Questions on a Minibinder for VE27

The target is VE27, a protein from Bacilli.

Target sequence: MLDNQPREIIGGSYLPDEKDAKKMSKAERKKAAEQEIDESKFTLSIYPEAVFEDGEATGDIYIRNEIGNAYPISVEIVDDSTGDIIYESGAIQPGYEVTEGQLNKKLAKGKYKCTANVSIYDPKTNKFKGQTAAEIEIEVEN
Starting binder sequence: EAILRIYDFPNAGGGLSEEDEIYQVSITQLVDDEFHPGRQVYKFEIYFFKSKEERDKFVKEFLSQ

Backbone model:
Amino acid sequence: MLDNQPREIIGGSYLPDEKDAKKMSKAERKKAAEQEIDESKFTLSIYPEAVFEDGEATGDIYIRNEIGNAYPISVEIVDDSTGDIIYESGAIQPGYEVTEGQLNKKLAKGKYKCTANVSIYDPKTNKFKGQTAAEIEIEVEN
Amino acid sequence: EAILRIYDFPNAGGGLSEEDEIYQVSITQLVDDEFHPGRQVYKFEIYFFKSKEERDKFVKEFLSQ
Repeated sequence: MLDNQPREIIGGSYLPDEKDAKKMSKAERKKAAEQEIDESKFTLSIYPEAVFEDGEATGDIYIRNEIGNAYPISVEIVDDSTGDIIYESGAIQPGYEVTEGQLNKKLAKGKYKCTANVSIYDPKTNKFKGQTAAEIEIEVEN
Repeated sequence: EAILRIYDFPNAGGGLSEEDEIYQVSITQLVDDEFHPGRQVYKFEIYFFKSKEERDKFVKEFLSQ
């Protein structure tokens, strides 16, 4: 499927401060070191859903910037129905990941159709370099 | 299966395409997570090109498979 859309920059022009990211686990890093990395492409992994016990809890937001990548990223999650940014990951360097996060605002119990907007930055200047996106679902159980 | 997105990020203002313009392709697939069996994960593959011509050639070749 082809989605050819000219886009304005979403999010900031510069890499934000680090917030939720931590180094990939020892097991993940070991497995990544065993794989042949194609440096001509940049690879990210994001779970298509996350679950929160309630609107104030941390949920299982998962974002991984593979250890072989050349570019830091940040992710903003937007509630499609309101346009509100409900989550911001902060900077995620290559070899780092987010495995949980807290929403920016309290959400009532329900399922929310959202967009994860991924911004990609130049590692030398921290200036915006690119962008991609995916549809995700946020569930608040209580 | 795969979603291909094409992005143009011109430099700010002016409306002119300059040597700082960014030409990008993003390919997204929903695949099984090798670290958490039974769970799916989006895998993004992102390519940057120095010219629109090179990016468009890549897209043409990709779609002709």

The structures and the effects on binding described here all come from computation; none has been measured.

1. Take the variant I27T/E34P/I46V. In the starting binder, the first incumbent, Ile27 on the second strand has no steady target contact. Glu34, in a loop, packs against the target's Lys31. Ile46, on the third strand, packs on the target's Phe42 and Ile120 and pairs with Phe42 through its backbone. This variant would impair recognition of the target. True?
Prediction: Not true; recognition stays about the same, and the incumbent is kept. Val46 retains every contact of Ile46, and Pro34 makes a backbone hydrogen bond to Lys31. Val is probably accepted because it is also nonpolar, though effects within the trio could cancel.

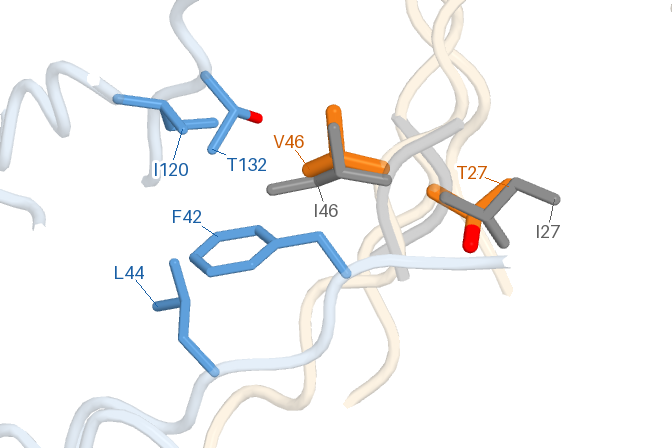
Close-up of I46V and I27T, with the old side chains gray, the new ones orange, and target residues Phe42, Leu44, Ile120 and Thr132 blue. The close-ups each come from a single predicted structure, whose polar contacts are dashed; only those that persist from model to model count as bonds in the text.

2. Gly13 sits in a binder loop and has no steady contact with the target. Report the expected binding outcome of G13P relative to the incumbent.
Prediction: Likely comparable, so the incumbent stays. Pro13 touches nothing steadily either, which probably explains why so little changes.

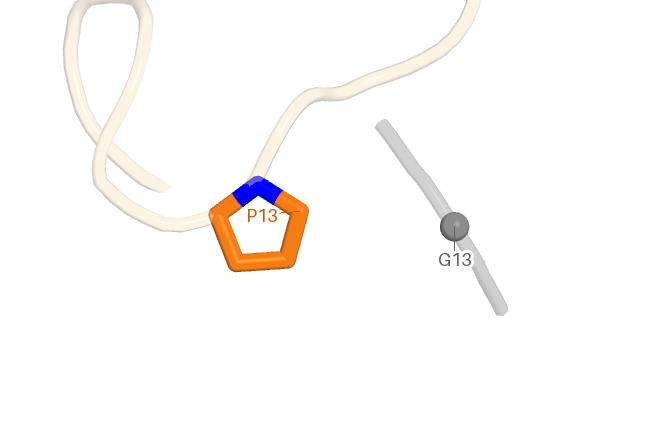
Close-up of G13P, with the old binder laid onto the new pose and no target residue near enough to be drawn.

3. Tyr42, on the third strand, packs on the target's Pro48, Ala134 and Glu135. Its side chain hydrogen-bonds to the backbone of Glu135, and its own backbone pairs with Ile46. If Y42H were made, would binding to the target suffer?
Prediction: No, it would hold roughly steady, and Tyr42 remains in the incumbent. His42 keeps both hydrogen-bonding links and the packing on Pro48 and Ala134, losing only the packing on Glu135. His is likely tolerated because it too is aromatic and can hydrogen-bond.

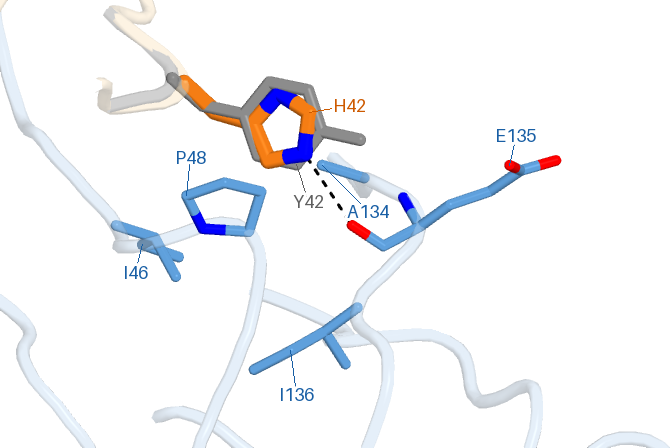
Close-up of Y42H beside target residues Ile46, Pro48, Ala134, Glu135 and Ile136.

4. Phe9, on the first strand, packs on the target's Arg7, Phe128, Gly130 and Gln131. What happens to affinity for the target when F9L is introduced into the binder?
Prediction: Affinity rises, and F9L is carried forward in the new incumbent. Leu9 gives up Arg7 but keeps the other three contacts, while the binder's Tyr7 gains packing and a hydrogen bond with the target's Gln5. A smaller nonpolar side chain seems to suit this spot, but the contacts do not settle why.

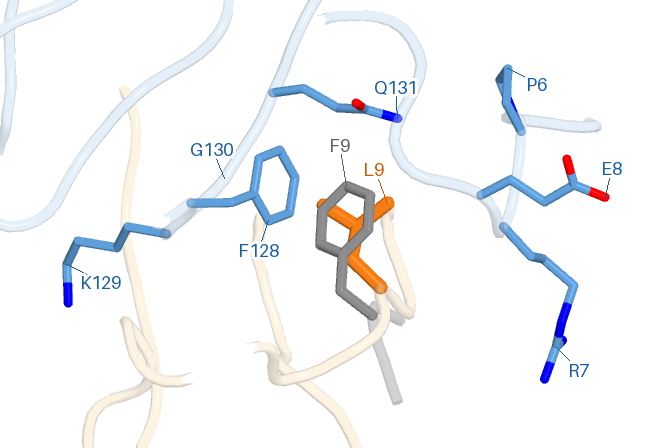
Close-up of F9L with target residues Pro6, Arg7, Glu8, Phe128, Lys129, Gly130 and Gln131.

5. Phe48, at the far end of the third strand, packs on the target's Tyr71, Ile120, Lys129 and Gly130. The substitution F48W would impair recognition of the target. True?
Prediction: Not true; recognition stays about level, and Phe48 is retained. Trp48 gives up Gly130, reaches Phe42, and adds a side-chain hydrogen bond to the backbone of Lys129. Both residues are large and aromatic, which likely makes them near equals here.

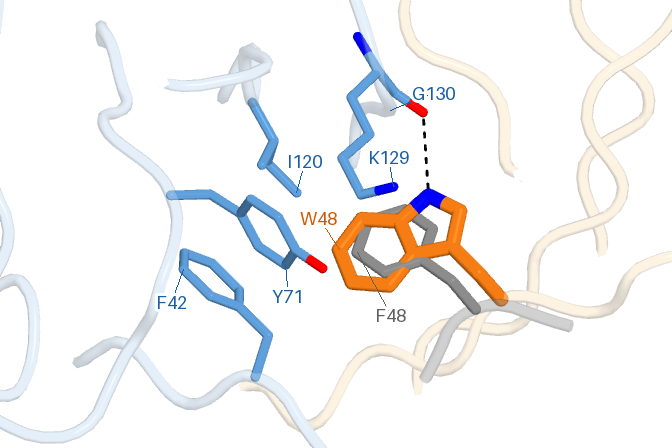
Close-up of F48W with target residues Phe42, Tyr71, Ile120, Lys129 and Gly130.

6. The same Phe48, with the same four packing partners, can be replaced by a smaller, more polar ring. Report the expected binding outcome of F48H relative to the incumbent.
Prediction: Likely impaired, so the substitution is dropped. His48 hydrogen-bonds to the backbone of Lys129 but loses all of Phe48's packing. One polar link probably cannot repay that nonpolar loss.

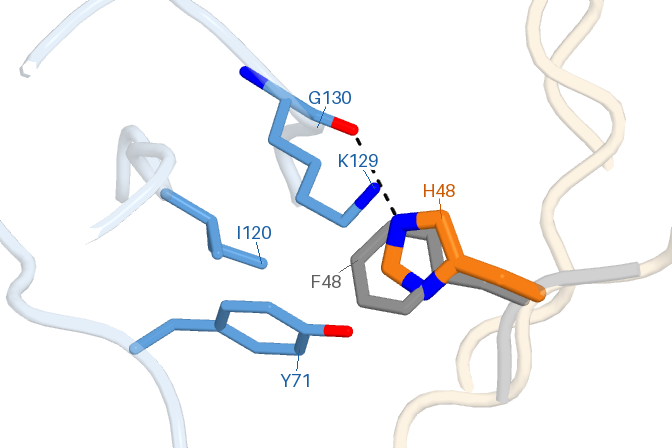
Close-up of F48H with target residues Tyr71, Ile120, Lys129 and Gly130.

7. Consider Y7V/E45P/Y47F. Tyr7, on the first strand, hydrogen-bonds to the target's Gln5 and Thr132 and packs on both, as well as on Gln131. On the third strand, Glu45 packs on Lys41 and forms a salt bridge with it, and Tyr47 packs on Lys41 too. If all three were changed, would binding to the target suffer?
Prediction: Yes, binding would suffer badly, and the incumbent stands. Val7 only grazes Gln131, Pro45 has just slight contacts around Lys41, and Phe47 still packs there. The lost hydrogen bonds and salt bridge likely contribute, but the variant cannot divide the blame.

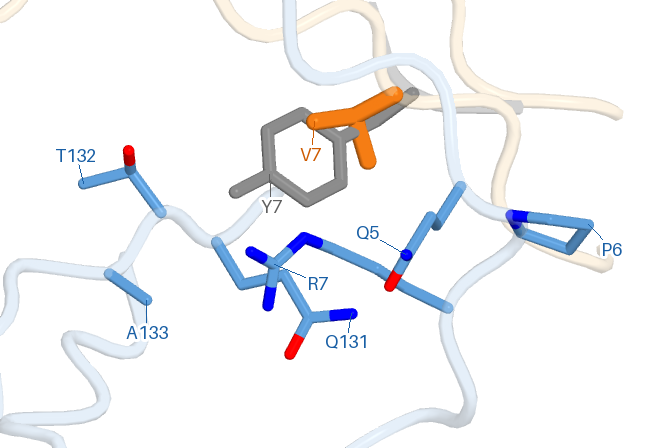
Close-up of Y7V with target residues Gln5, Pro6, Arg7, Gln131, Thr132 and Ala133.

8. Asp33, in the loop before the third strand, hydrogen-bonds to the target's Tyr47. What happens to affinity for the target when D33A is introduced into the binder?
Prediction: Affinity holds about steady, and Asp33 stays. Ala33 makes no steady contact, yet the binder's His36 now packs on Tyr47, which may make up for the lost hydrogen bond.

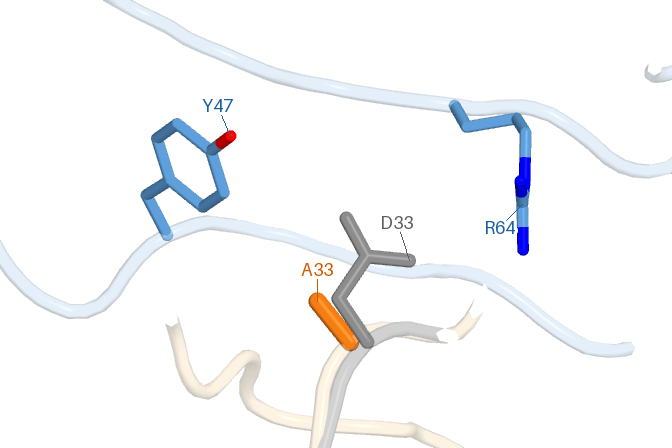
Close-up of D33A with target residues Tyr47 and Arg64.

9. In A12D/G13R/R39F, all three positions are in loops. Ala12 and Gly13 make only slight contacts, mostly around the target's Lys127. Arg39 packs on Tyr47 and forms a salt bridge with Asp60. This variant would impair recognition of the target. True?
Prediction: True, recognition would be impaired, and none of the three is adopted. Phe39 still packs on Tyr47 but, being uncharged, cannot keep the salt bridge. Arg13 finds no steady contact, and Asp12 only brushes Lys127. The lost charge pair is a plausible cause, not an isolated one.

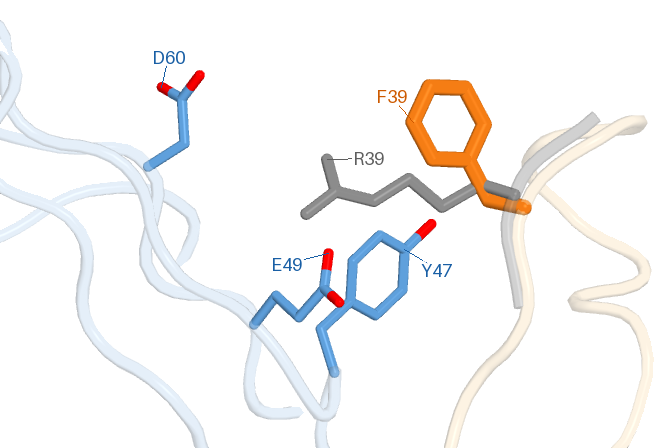
Close-up of R39F with target residues Tyr47, Glu49 and Asp60.

10. Y7R/E34D/E45D returns to Tyr7, with its hydrogen bonds to the target's Gln5 and Thr132. It also shortens Glu34 and Glu45, which form salt bridges with Lys31 and Lys41 respectively. Report the expected binding outcome relative to the incumbent.
Prediction: Likely impaired, so the incumbent remains. Arg7 makes only slight contacts and no longer hydrogen-bonds to Gln5 or Thr132. Asp34 has a backbone hydrogen bond to Lys31, and Asp45 packs on Lys41 and hydrogen-bonds to Thr43, but both salt bridges are gone. The loss of these polar links probably matters, in unknown shares.

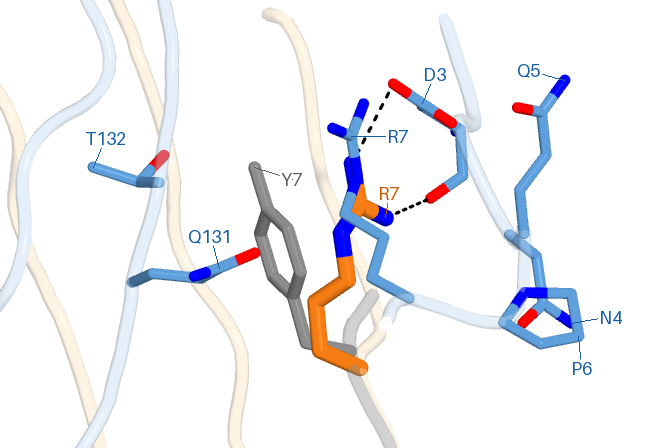
Close-up of Y7R with target residues Asp3, Asn4, Gln5, Pro6, Arg7, Gln131 and Thr132.

11. Y7R/E21D/F35I changes Tyr7 again, along with Glu21 on the second strand, which forms a salt bridge with the target's Arg7, and Phe35, a loop residue packing on Glu28, Lys31 and Arg64. If these were made, would binding to the target suffer?
Prediction: Yes, binding would suffer, and all three are set aside. The binder's Arg7 keeps only packing on Gln5, and Asp21 loses its salt bridge. Ile35 holds Phe35's contacts and adds Ala32, so the likelier weak points are positions 7 and 21, though nothing here separates them.

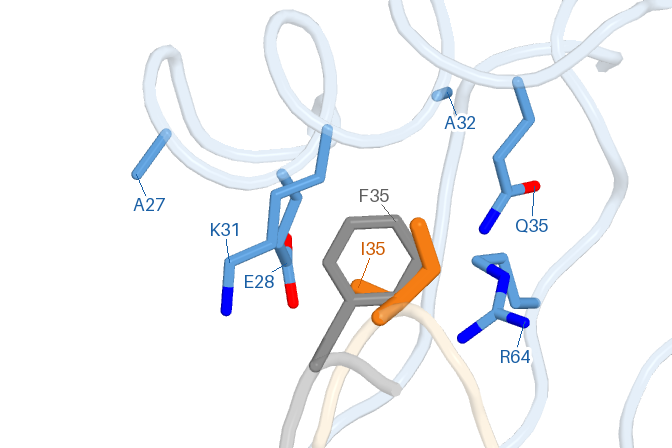
Close-up of F35I with target residues Ala27, Glu28, Lys31, Ala32, Gln35 and Arg64.

12. Phe35 still packs on the target's Glu28, Lys31 and Arg64. What happens to affinity for the target when F35Y is introduced into the binder?
Prediction: Affinity rises, and F35Y joins F9L in the incumbent. Tyr35 keeps those contacts, also packs on Met24, Ala32 and Glu66, and hydrogen-bonds to Glu66. Tyr likely suits this partly charged surface because it pairs an aromatic ring with a polar hydroxyl.

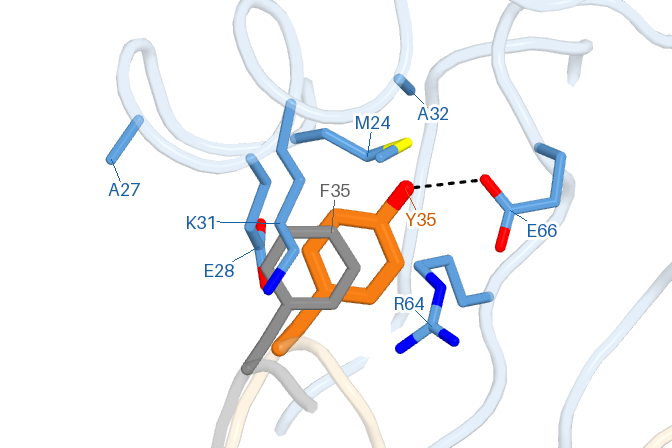
Close-up of F35Y with target residues Met24, Ala27, Glu28, Lys31, Ala32, Arg64 and Glu66.

13. In A12L/F44I/F48W, Ala12 barely meets the target's Ile9 and Lys127. Phe44, on the third strand, packs on Leu44, Ile46, Thr132, Ala133 and Ala134 and pairs with Leu44 through its backbone. Phe48 packs on Phe42, Tyr71, Ile120, Lys129 and Gly130. This variant would impair recognition of the target. True?
Prediction: Not true; recognition would improve, and all three substitutions are carried forward. Leu12 now packs on Ile9 and Ser13, probably through its larger nonpolar side chain. Ile44 keeps the backbone pairing but packs only on Leu44 and Thr132. Trp48 adds a side-chain hydrogen bond to the backbone of Lys129. F48W alone made little difference earlier, but the credit here remains shared.

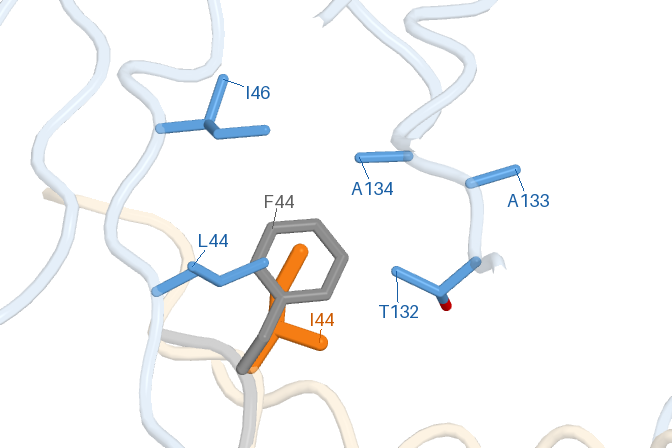
Close-up of F44I with target residues Leu44, Ile46, Thr132, Ala133 and Ala134.

14. Gln40, at the start of the third strand, only skims the target's Tyr47 and Pro48. Report the expected binding outcome of Q40L relative to the incumbent.
Prediction: Likely comparable, so Gln40 stays. Leu40 has the same slight contacts, suggesting that polarity counts for little here.

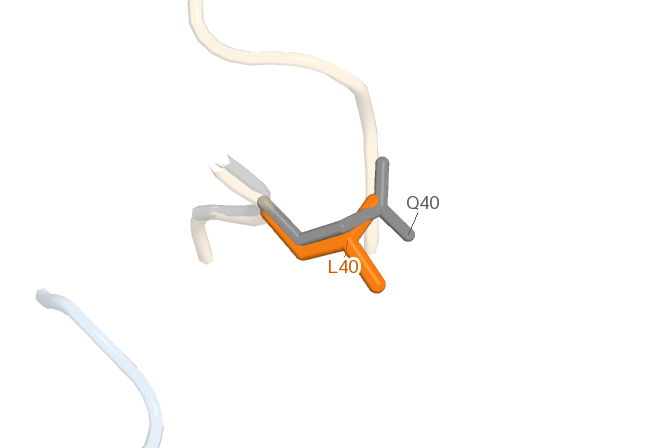
Close-up of Q40L, where no target residue is near enough to be drawn.

15. P10Q/R39I/W48Y touches three places. Pro10, on the first strand, packs on the target's Ile9. Arg39 now packs on Tyr47 without a salt bridge. Trp48 packs on Phe42, Tyr71, Ile120 and Lys129 and hydrogen-bonds to the backbone of Lys129. If these were made, would binding to the target suffer?
Prediction: Yes, binding would suffer, and the incumbent is unchanged. Gln10 barely reaches Ile9, Ile39 still packs on Tyr47, and Tyr48 keeps only Tyr71 and Lys129. Reduced nonpolar packing at positions 10 and 48 is a likely reason, but the two are not separated.

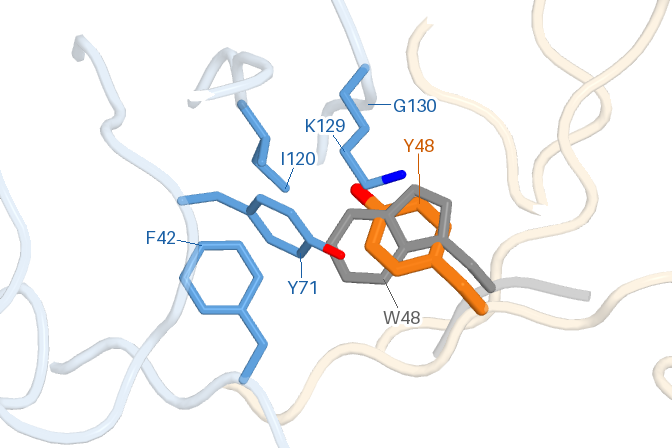
Close-up of W48Y with target residues Phe42, Tyr71, Ile120, Lys129 and Gly130.

16. Arg39 again packs on the target's Tyr47. What happens to affinity for the target when R39V is introduced into the binder?
Prediction: Affinity holds about steady, and Arg39 is kept. Val39 also packs on Tyr47, although the binder's Asp33 loses its hydrogen bond there. With no salt bridge at stake in this incumbent, the positive charge probably adds little.

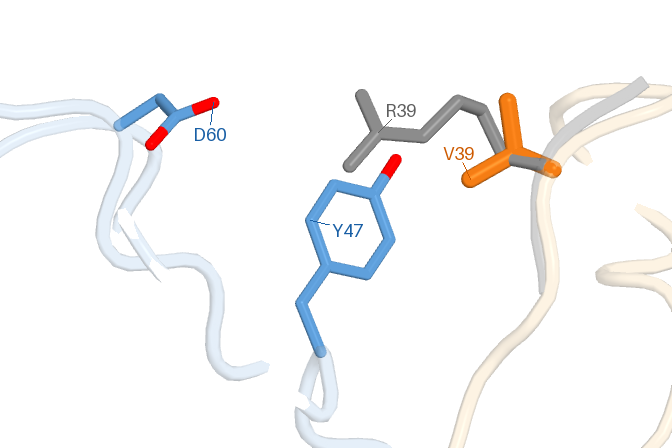
Close-up of R39V with target residues Tyr47 and Asp60.

The overall best is the incumbent from paragraph 13, carrying F9L/A12L/F35Y/F44I/F48W. It is predicted to bind far better than the starting binder.

Final binder sequence: EAILRIYDLPNLGGGLSEEDEIYQVSITQLVDDEYHPGRQVYKIEIYWFKSKEERDKFVKEFLSQ

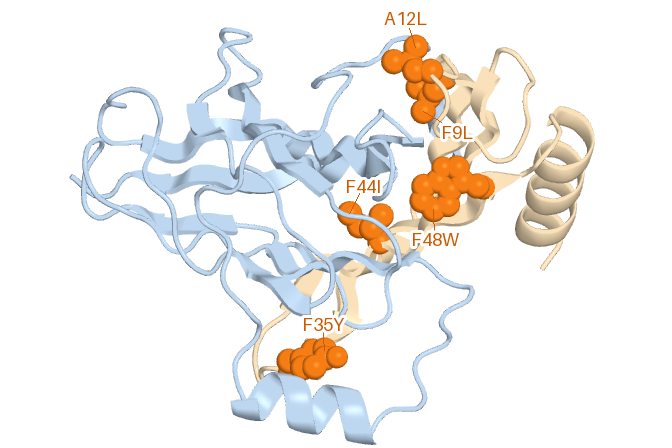
The whole final complex, with the target pale blue, the binder pale orange, and the side chains that differ from the start shown as orange spheres.

What does VE27 want from a binder? The predictions favor a first strand with Leu at position 9 and Tyr at position 7, where Tyr hydrogen-bonds to the target's Gln5 and Thr132. Val and Arg at position 7 appeared only in weakened variants, always with other changes. Position 35 favors Tyr, which combines packing with a hydrogen bond to Glu66. Position 48 wants a large aromatic residue: Phe and Trp are near equals, His is worse, and Tyr is doubtful because it was tested only in company. Leu12 and Ile44 belong to a favorable trio, but their separate worth is unknown. Acidic residues at 21 and 45 face the target's Arg7 and Lys41, so keeping Glu at both is the cautious choice. Positions 13, 33, 39, 40 and 42 each tolerated a single substitution, which leaves room for change, though not for every residue. Above all, avoid trading nonpolar packing at position 48 for a lone polar contact, and avoid stripping several polar links at once.